The target is a phage tail assembly chaperone from Pseudochrobactrum, possibly just one domain of it.

Target sequence: MIPEAGHHLWGWFWQLSNVRASTKQPISYPDIDSWARITGTPVTPEECSIIIAMDAMFRKTLEEEIAANSARAEARQKQGSKSHGR

Starting binder sequence: KKKKKKKKKKKKKDDFDFEDELIKFLEQFFSPGELKRMLKFYKRMKKDIKKELKKSGKLSSEDREELRFQLRFLEPFIEILEKALRKLEERLKQ

A model of the two together, with the target as the first chain:
């Protein structure tokens, strides 16, 4: 049975991401290889490449979220530090 | 010493853009029909996440924040799928 093509990529990504010690550590080919072997997941080389690219996008999205949160927190703290006259 | 090879440091198309790699892999691995079904699936997932976020009540702040972040990741993924489908269909018309 072929699962609907590409529908598993999202779930597989989260499985790999949930077991790594830190989301700052990129998912690597050895990570996927070990995970696929242990879980019995029939991942193809093409799917591995997609997962690694998804991880790069994930880590960029996370960095953007952290930056947005920090900017929001900094804006609240700048009640007196932004008084550089015009 | 001023050769025409002036380092164009801000040329974005020269970066290792993981978005471009992801688009390339998607159009190489999937057919247009498969990409369309993936888009329907992930757009439905996006709609479901938005519905969960609108339910007040029992969602913990941790659950709400996790769903919000999933949406932040899912939206660009859907856009990449749309770009891959568009590029693949254009290539197949030739």

All structures and outcomes here reflect a prediction model's view of the interface, not lab measurements.

With Phe30Lys+Phe77Leu in the binder, predicted binding moves sharply downward from the starting design. Phe30, in a loop, rests on target Ala5, Gly6 and Ile50, while Phe77 in helix 3 covers target Met54 and Met57. The variant has no reliable pose, so any cost of removing these rings from nonpolar surfaces is an inference.

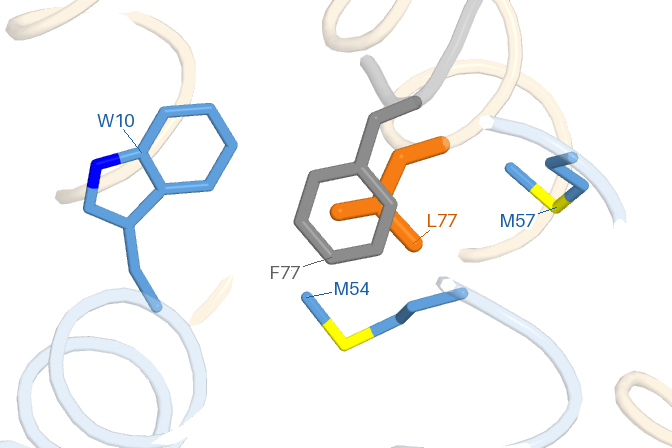
Phe77Leu near target Trp10, Met54 and Met57, with the old side chain gray, the new one orange and target residues blue. These views use one predicted model apiece and draw its polar contacts as dashes; the description keeps to bonds found in a majority of the models.

The next variant is Phe18Val+Glu34Arg+Leu74Gln+Ile80Leu, and modelled binding drops steeply. The original side chains touch target Ala56, Ala5, Trp10 and Met57, respectively. Polar glutamine may suit the tryptophan poorly, but the model cannot place this binder with confidence.

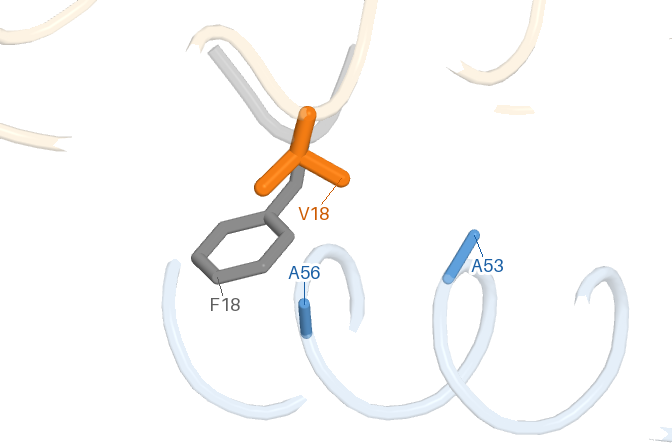
Phe18Val near target Ala53 and Ala56.

One would expect Arg37His+Phe69Tyr to bind more weakly than the current lead. Histidine in helix 2 gives up the arginine's salt bridge to target Glu4. Tyrosine in helix 3 keeps target Trp14, Phe58 and Leu62 but loses target Glu65, and its hydroxyl may fit this largely nonpolar patch less well.

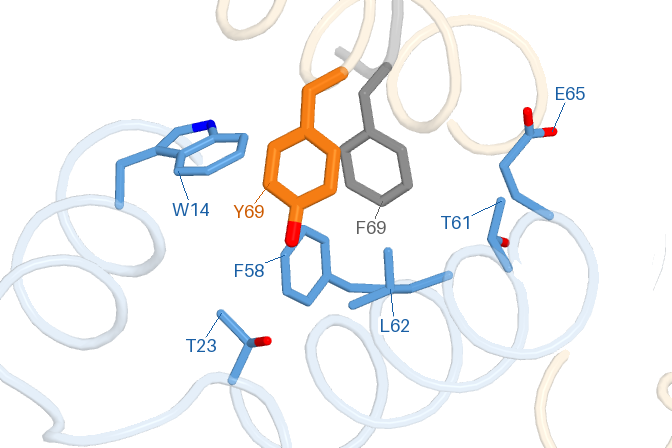
Phe69Tyr among target Trp14, Phe58, Leu62 and Glu65.

For Phe30Leu+Met38Ile+Phe41Met+Glu65Asp, the predicted direction is roughly flat, and the current lead stays. The binder shifts: Leu30 and Ile38 leave target Ala5 and Gly6, both lying against target Ile50, and Met41 moves from target His7 to Gly6. Binder Asp65 no longer sits near the like-charged target Glu65. That relief and new helix 1 contacts may offset the packing lost by binder Leu22.

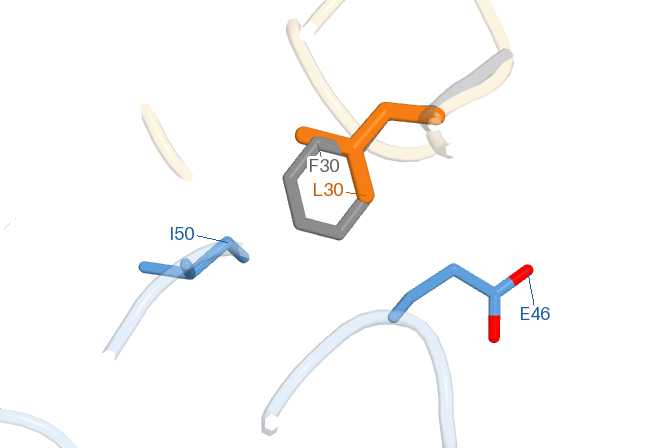
Phe30Leu near target Glu46 and Ile50, with the old binder laid onto the new pose.

After Met38Val+Gln70Arg, computed binding falls far below the current lead's, and no dependable pose emerges. Short, branched valine may not reach target Ala5 and Gly6 as methionine does, while arginine brings a charge where glutamine lies against target Trp14.

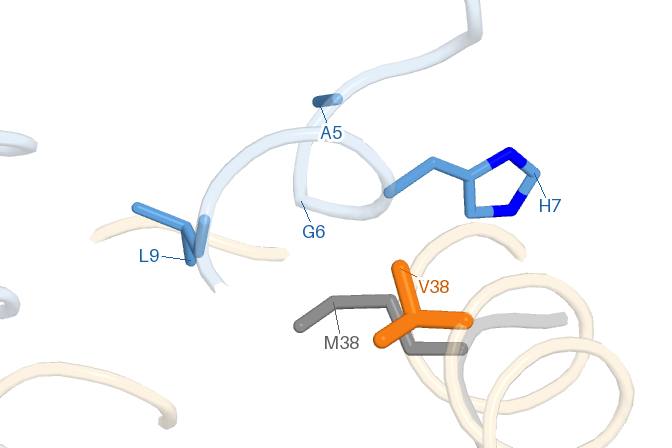
Met38Val near target Ala5, Gly6, His7 and Leu9.

With Phe29Ala+Pro76Arg, binding rises, per the model, and this variant becomes the current lead. Alanine in helix 1 gives up most of the ring's contact with target Glu46 and Ile50. In helix 3, proline only grazes target Met57, whereas arginine lies along it, hydrogen-bonds to target Thr61 and forms a salt bridge with target Glu64. These contacts plausibly help, as might removing a proline from a helix, though neither mutation is tested alone.

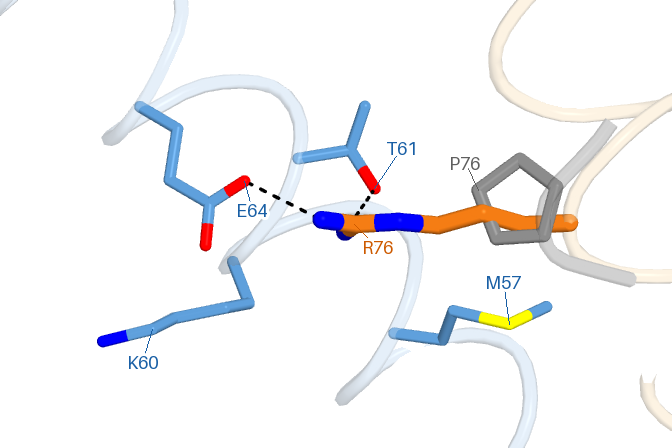
Pro76Arg near target Met57, Lys60, Thr61 and Glu64.

Phe18Glu+Ile23Ala+Phe25Glu+Arg76Tyr is expected to bind about as tightly as the current lead, and is not carried forward. Glu18 keeps the ring's packing partners and adds a salt bridge to target Lys60. This may balance the polar bonds lost at position 76, where tyrosine simply rests on target Met57 and Thr61. Glu25 retains target Ile50 but loses Ser49 and Ala53, and position 23 makes no lasting contact.

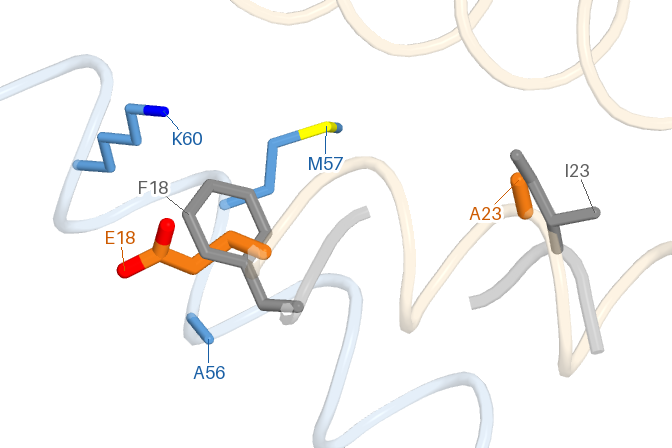
Phe18Glu and Ile23Ala, with target Ala56, Met57 and Lys60.

For Arg37Leu+Tyr42Trp+Met45Leu+Phe77Lys, the predicted direction is steeply downward. The binder docks differently, with Trp42 and Lys77 both reaching target Asn18. Gone are Tyr42's hydrogen bonds to the target backbone at Gly6, His7 and Trp10, and Phe77's hold on the target methionines. Neither new leucine keeps a steady contact. Tryptophan lacks tyrosine's hydroxyl, which may contribute to the rearrangement.

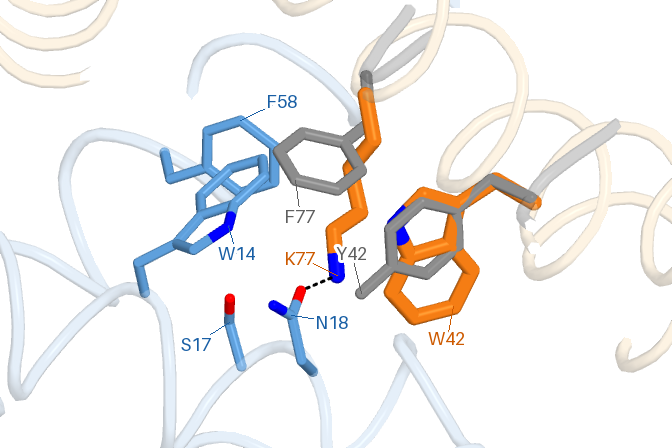
Phe77Lys and Tyr42Trp with target Trp14, Ser17, Asn18 and Phe58, the old binder laid onto the new pose.

Under Phe25Thr+Phe77Lys, modelled binding moves far downward, leaving no trustworthy pose. Threonine replaces a ring lying on target Ser49, Ile50 and Ala53. Since the earlier loss of that ring comes with little net change, a charge facing target Met54 and Met57 is the likelier problem.

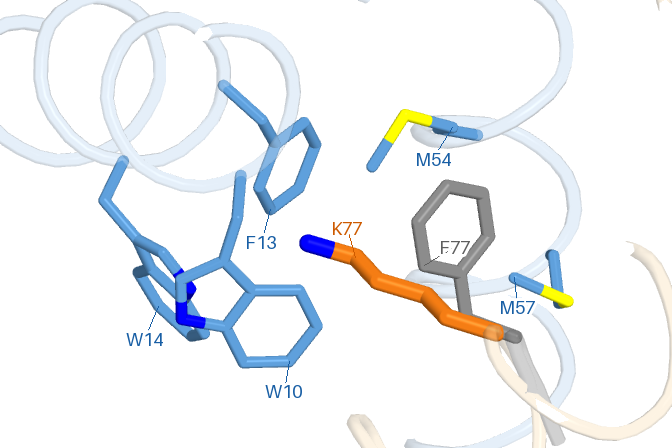
Phe77Lys near target Trp10, Met54 and Met57, with the variant laid onto the earlier pose.

Phe73Gln+Phe77Trp comes next, and predicted binding drops sharply. Binder Phe73 nests among target Trp10, Phe13, Trp14, Met57 and Phe58. Glutamine hydrogen-bonds to the Phe58 backbone but loses Phe13 and Met57. The bulkier Trp77 also leaves target Met57, reaching toward Leu9 and Trp10, and binder Arg76 loses its salt bridge. One hydrogen bond seems a poor trade for the original aromatic packing.

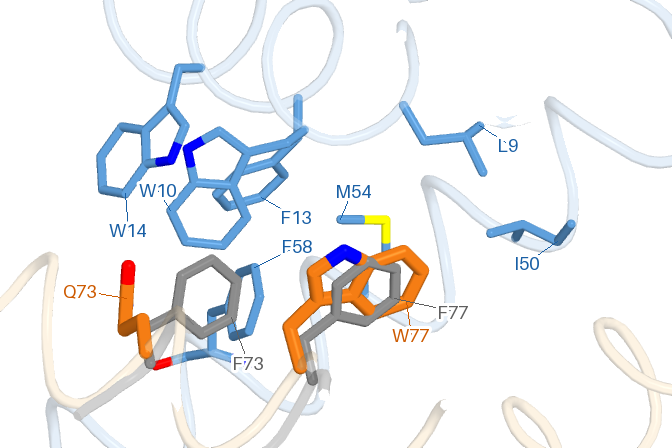
Phe73Gln and Phe77Trp among target Leu9, Trp10, Phe13, Trp14, Met54 and Phe58.

The model expects Phe30Ile+Phe77Val to bind more weakly than the current lead. Ile30 touches target Glu46 and Ile50 but abandons Ala5, Gly6 and Leu9. Val77 keeps only target Met57, and binder Leu22 also comes off target Met54. Both replacements are hydrophobic, suggesting that size and shape matter too.

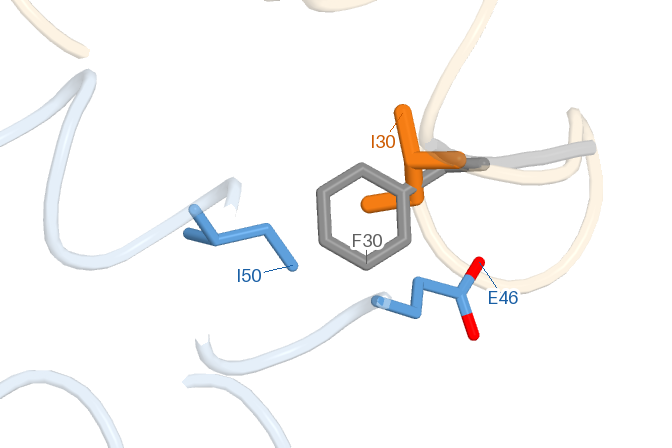
Phe30Ile near target Glu46 and Ile50, with the old binder laid onto the new pose.

For Glu34Arg+Tyr42Ile+Phe69Val+Arg72Met, the computed direction is strongly downward. Isoleucine cannot make Tyr42's side-chain hydrogen bonds, methionine cannot keep binder Arg72's salt bridge to target Glu65, and valine offers less surface to target Phe58 and Leu62. With no credible pose, these effects cannot be separated from the charge reversal beside target Ala5.

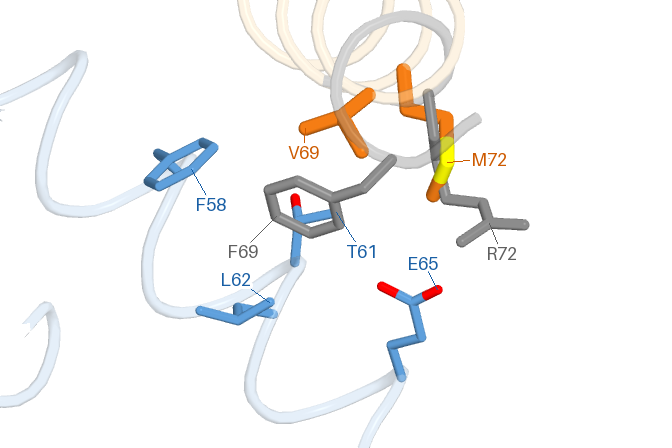
Phe69Val and Arg72Met near target Phe58, Thr61, Leu62 and Glu65.

After Phe25Glu+Met45Lys+Leu59Ser+Arg76Tyr, predicted binding moves downward. Glu25 touches only target Ser49, Tyr76 only target Met57, and Ser59 stays off the interface. Lys45 still meets target Trp10, but is charged where methionine is nonpolar. The earlier variant with Glu25 and Tyr76 holds level, so the difference may lie in Lys45, Ser59 or the absence of Glu18's salt bridge.

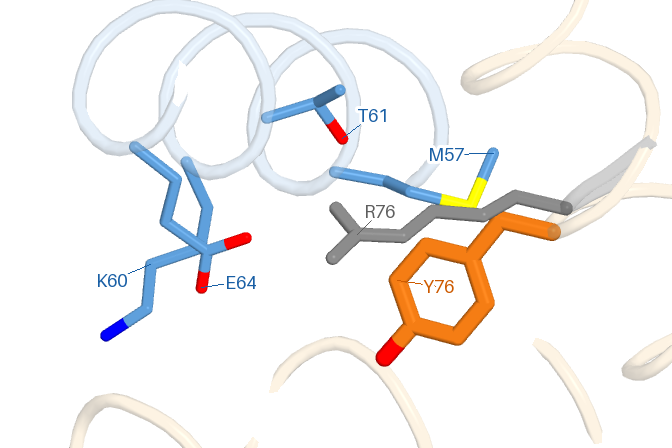
Arg76Tyr near target Met57, Lys60, Thr61 and Glu64.

With Phe18Tyr+Ala29Arg+Phe73Leu+Leu74Phe, binding drops, per the model. The pose shifts, Leu73 loses target Phe13 and Trp14, and Phe74 fails to keep leucine's contact with target Trp10. Tyr18 adds target Ala53, while Arg29 only brushes target Glu46. Looser packing around the target's aromatic cluster is a plausible cause.

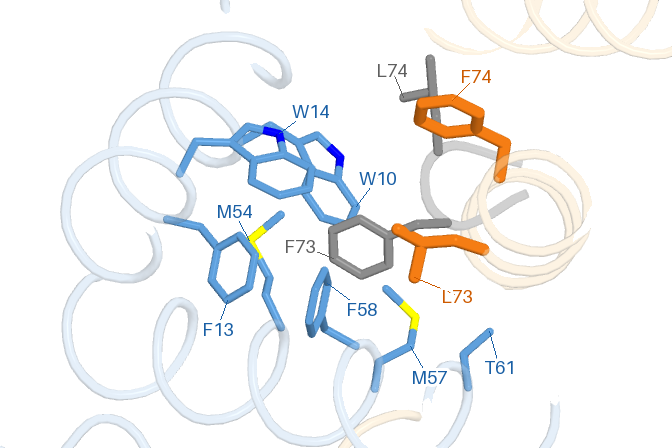
Phe73Leu and Leu74Phe near target Trp10, Phe13, Trp14, Met57 and Phe58.

One would expect Phe30Met+Phe77Met to bind much more weakly than the current lead. Met30 only skims target Ala5, Leu9 and Ile50, and binder Tyr42 loses its hydrogen bond to the target His7 backbone. Met77 keeps both target methionines as partners. Flexible chains may fill these sites less well than rings, but the contacts do not fully explain so large a fall.

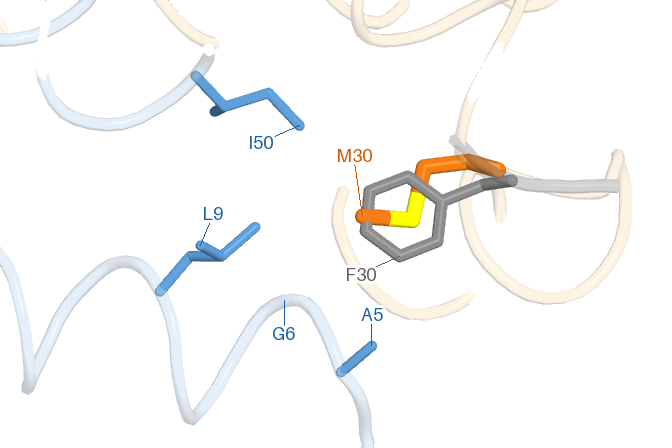
Phe30Met near target Ala5, Gly6, Leu9 and Ile50.

For Glu19Gln+Phe25Glu+Phe30Tyr+Phe69Leu, the predicted direction is upward, making it the current lead. Tyr30 preserves the ring's packing on target Ala5, Gly6, Leu9 and Ile50, and Leu69 still meets target Phe58, Thr61, Leu62 and Glu65. Glu25 keeps only target Ser49, and Gln19 has no steady partner. Elsewhere, binder Met38 regains target Ala5 and binder Glu65 reaches target Asn69, although binder Arg68 nears the like-charged target Arg72. These modest changes do not single out a reason for the gain.

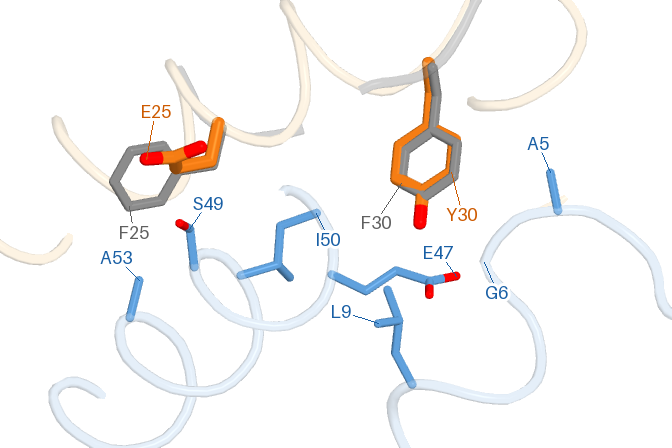
Phe30Tyr and Phe25Glu with target Ala5, Gly6, Leu9, Ser49 and Ile50.

After Phe18Tyr+Leu22Ile+Leu69Ile+Phe77Met, modelled binding moves downward. Ile22 loses target Ile50 and Met57, Ile69 loses target Thr61, and Tyr18 slips off target Ala56. Met77 retains the ring's partners, but binder Tyr42 again loses its bond to target His7. Isoleucine branches closer to the backbone than leucine, which may limit its reach at both sites.

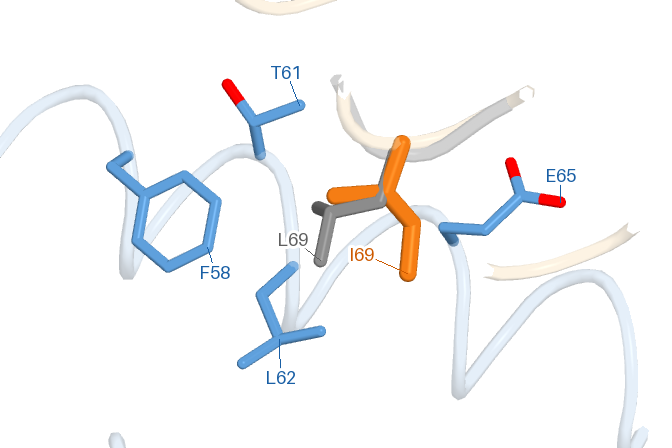
Leu69Ile near target Phe58, Thr61, Leu62 and Glu65.

The best design overall carries Glu19Gln+Phe25Glu+Phe29Ala+Phe30Tyr+Phe69Leu+Pro76Arg. It has a confidently modelled interface and is predicted to bind far better than the start.

Final binder sequence: KKKKKKKKKKKKKDDFDFQDELIKELEQAYSPGELKRMLKFYKRMKKDIKKELKKSGKLSSEDREELRLQLRFLERFIEILEKALRKLEERLKQ

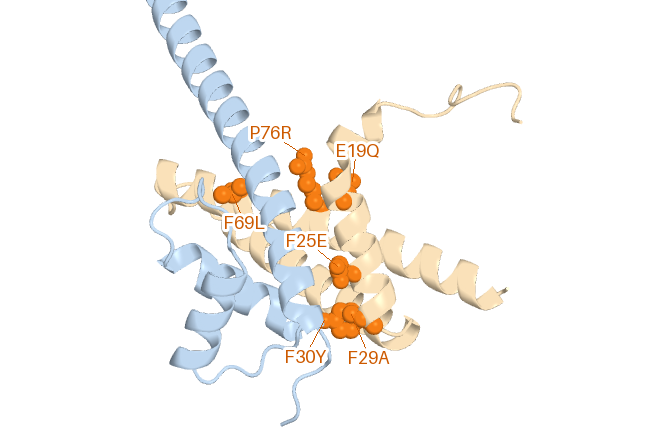
The final complex, with the target pale blue, the binder pale orange and side chains that differ from the start as orange spheres.

The predictions favor a hydrophobic core against this target, though mutations always come in groups, so each preference is an inference. Binder Phe73 sits among target Trp10, Phe13, Trp14 and Phe58, while binder Phe77 and Leu22 cover target Met54 and Met57. Every variant replacing one of these binder residues fares worse. Leucine suits position 69, against target Phe58 and Leu62, and binder Met45 and Leu74 give target Trp10 nonpolar neighbors.

Near the target's N-terminus, the model favors an aromatic ring at binder position 30 and Tyr42 for backbone hydrogen bonds. Charge fits at the rim, where binder Arg76 pairs with target Glu64 and binder Arg37 with target Glu4, while positions 25 and 29 can do without their rings. The changes to avoid are charged or polar side chains in the core, smaller or more flexible ones at positions 73 and 77, and loss of Tyr42.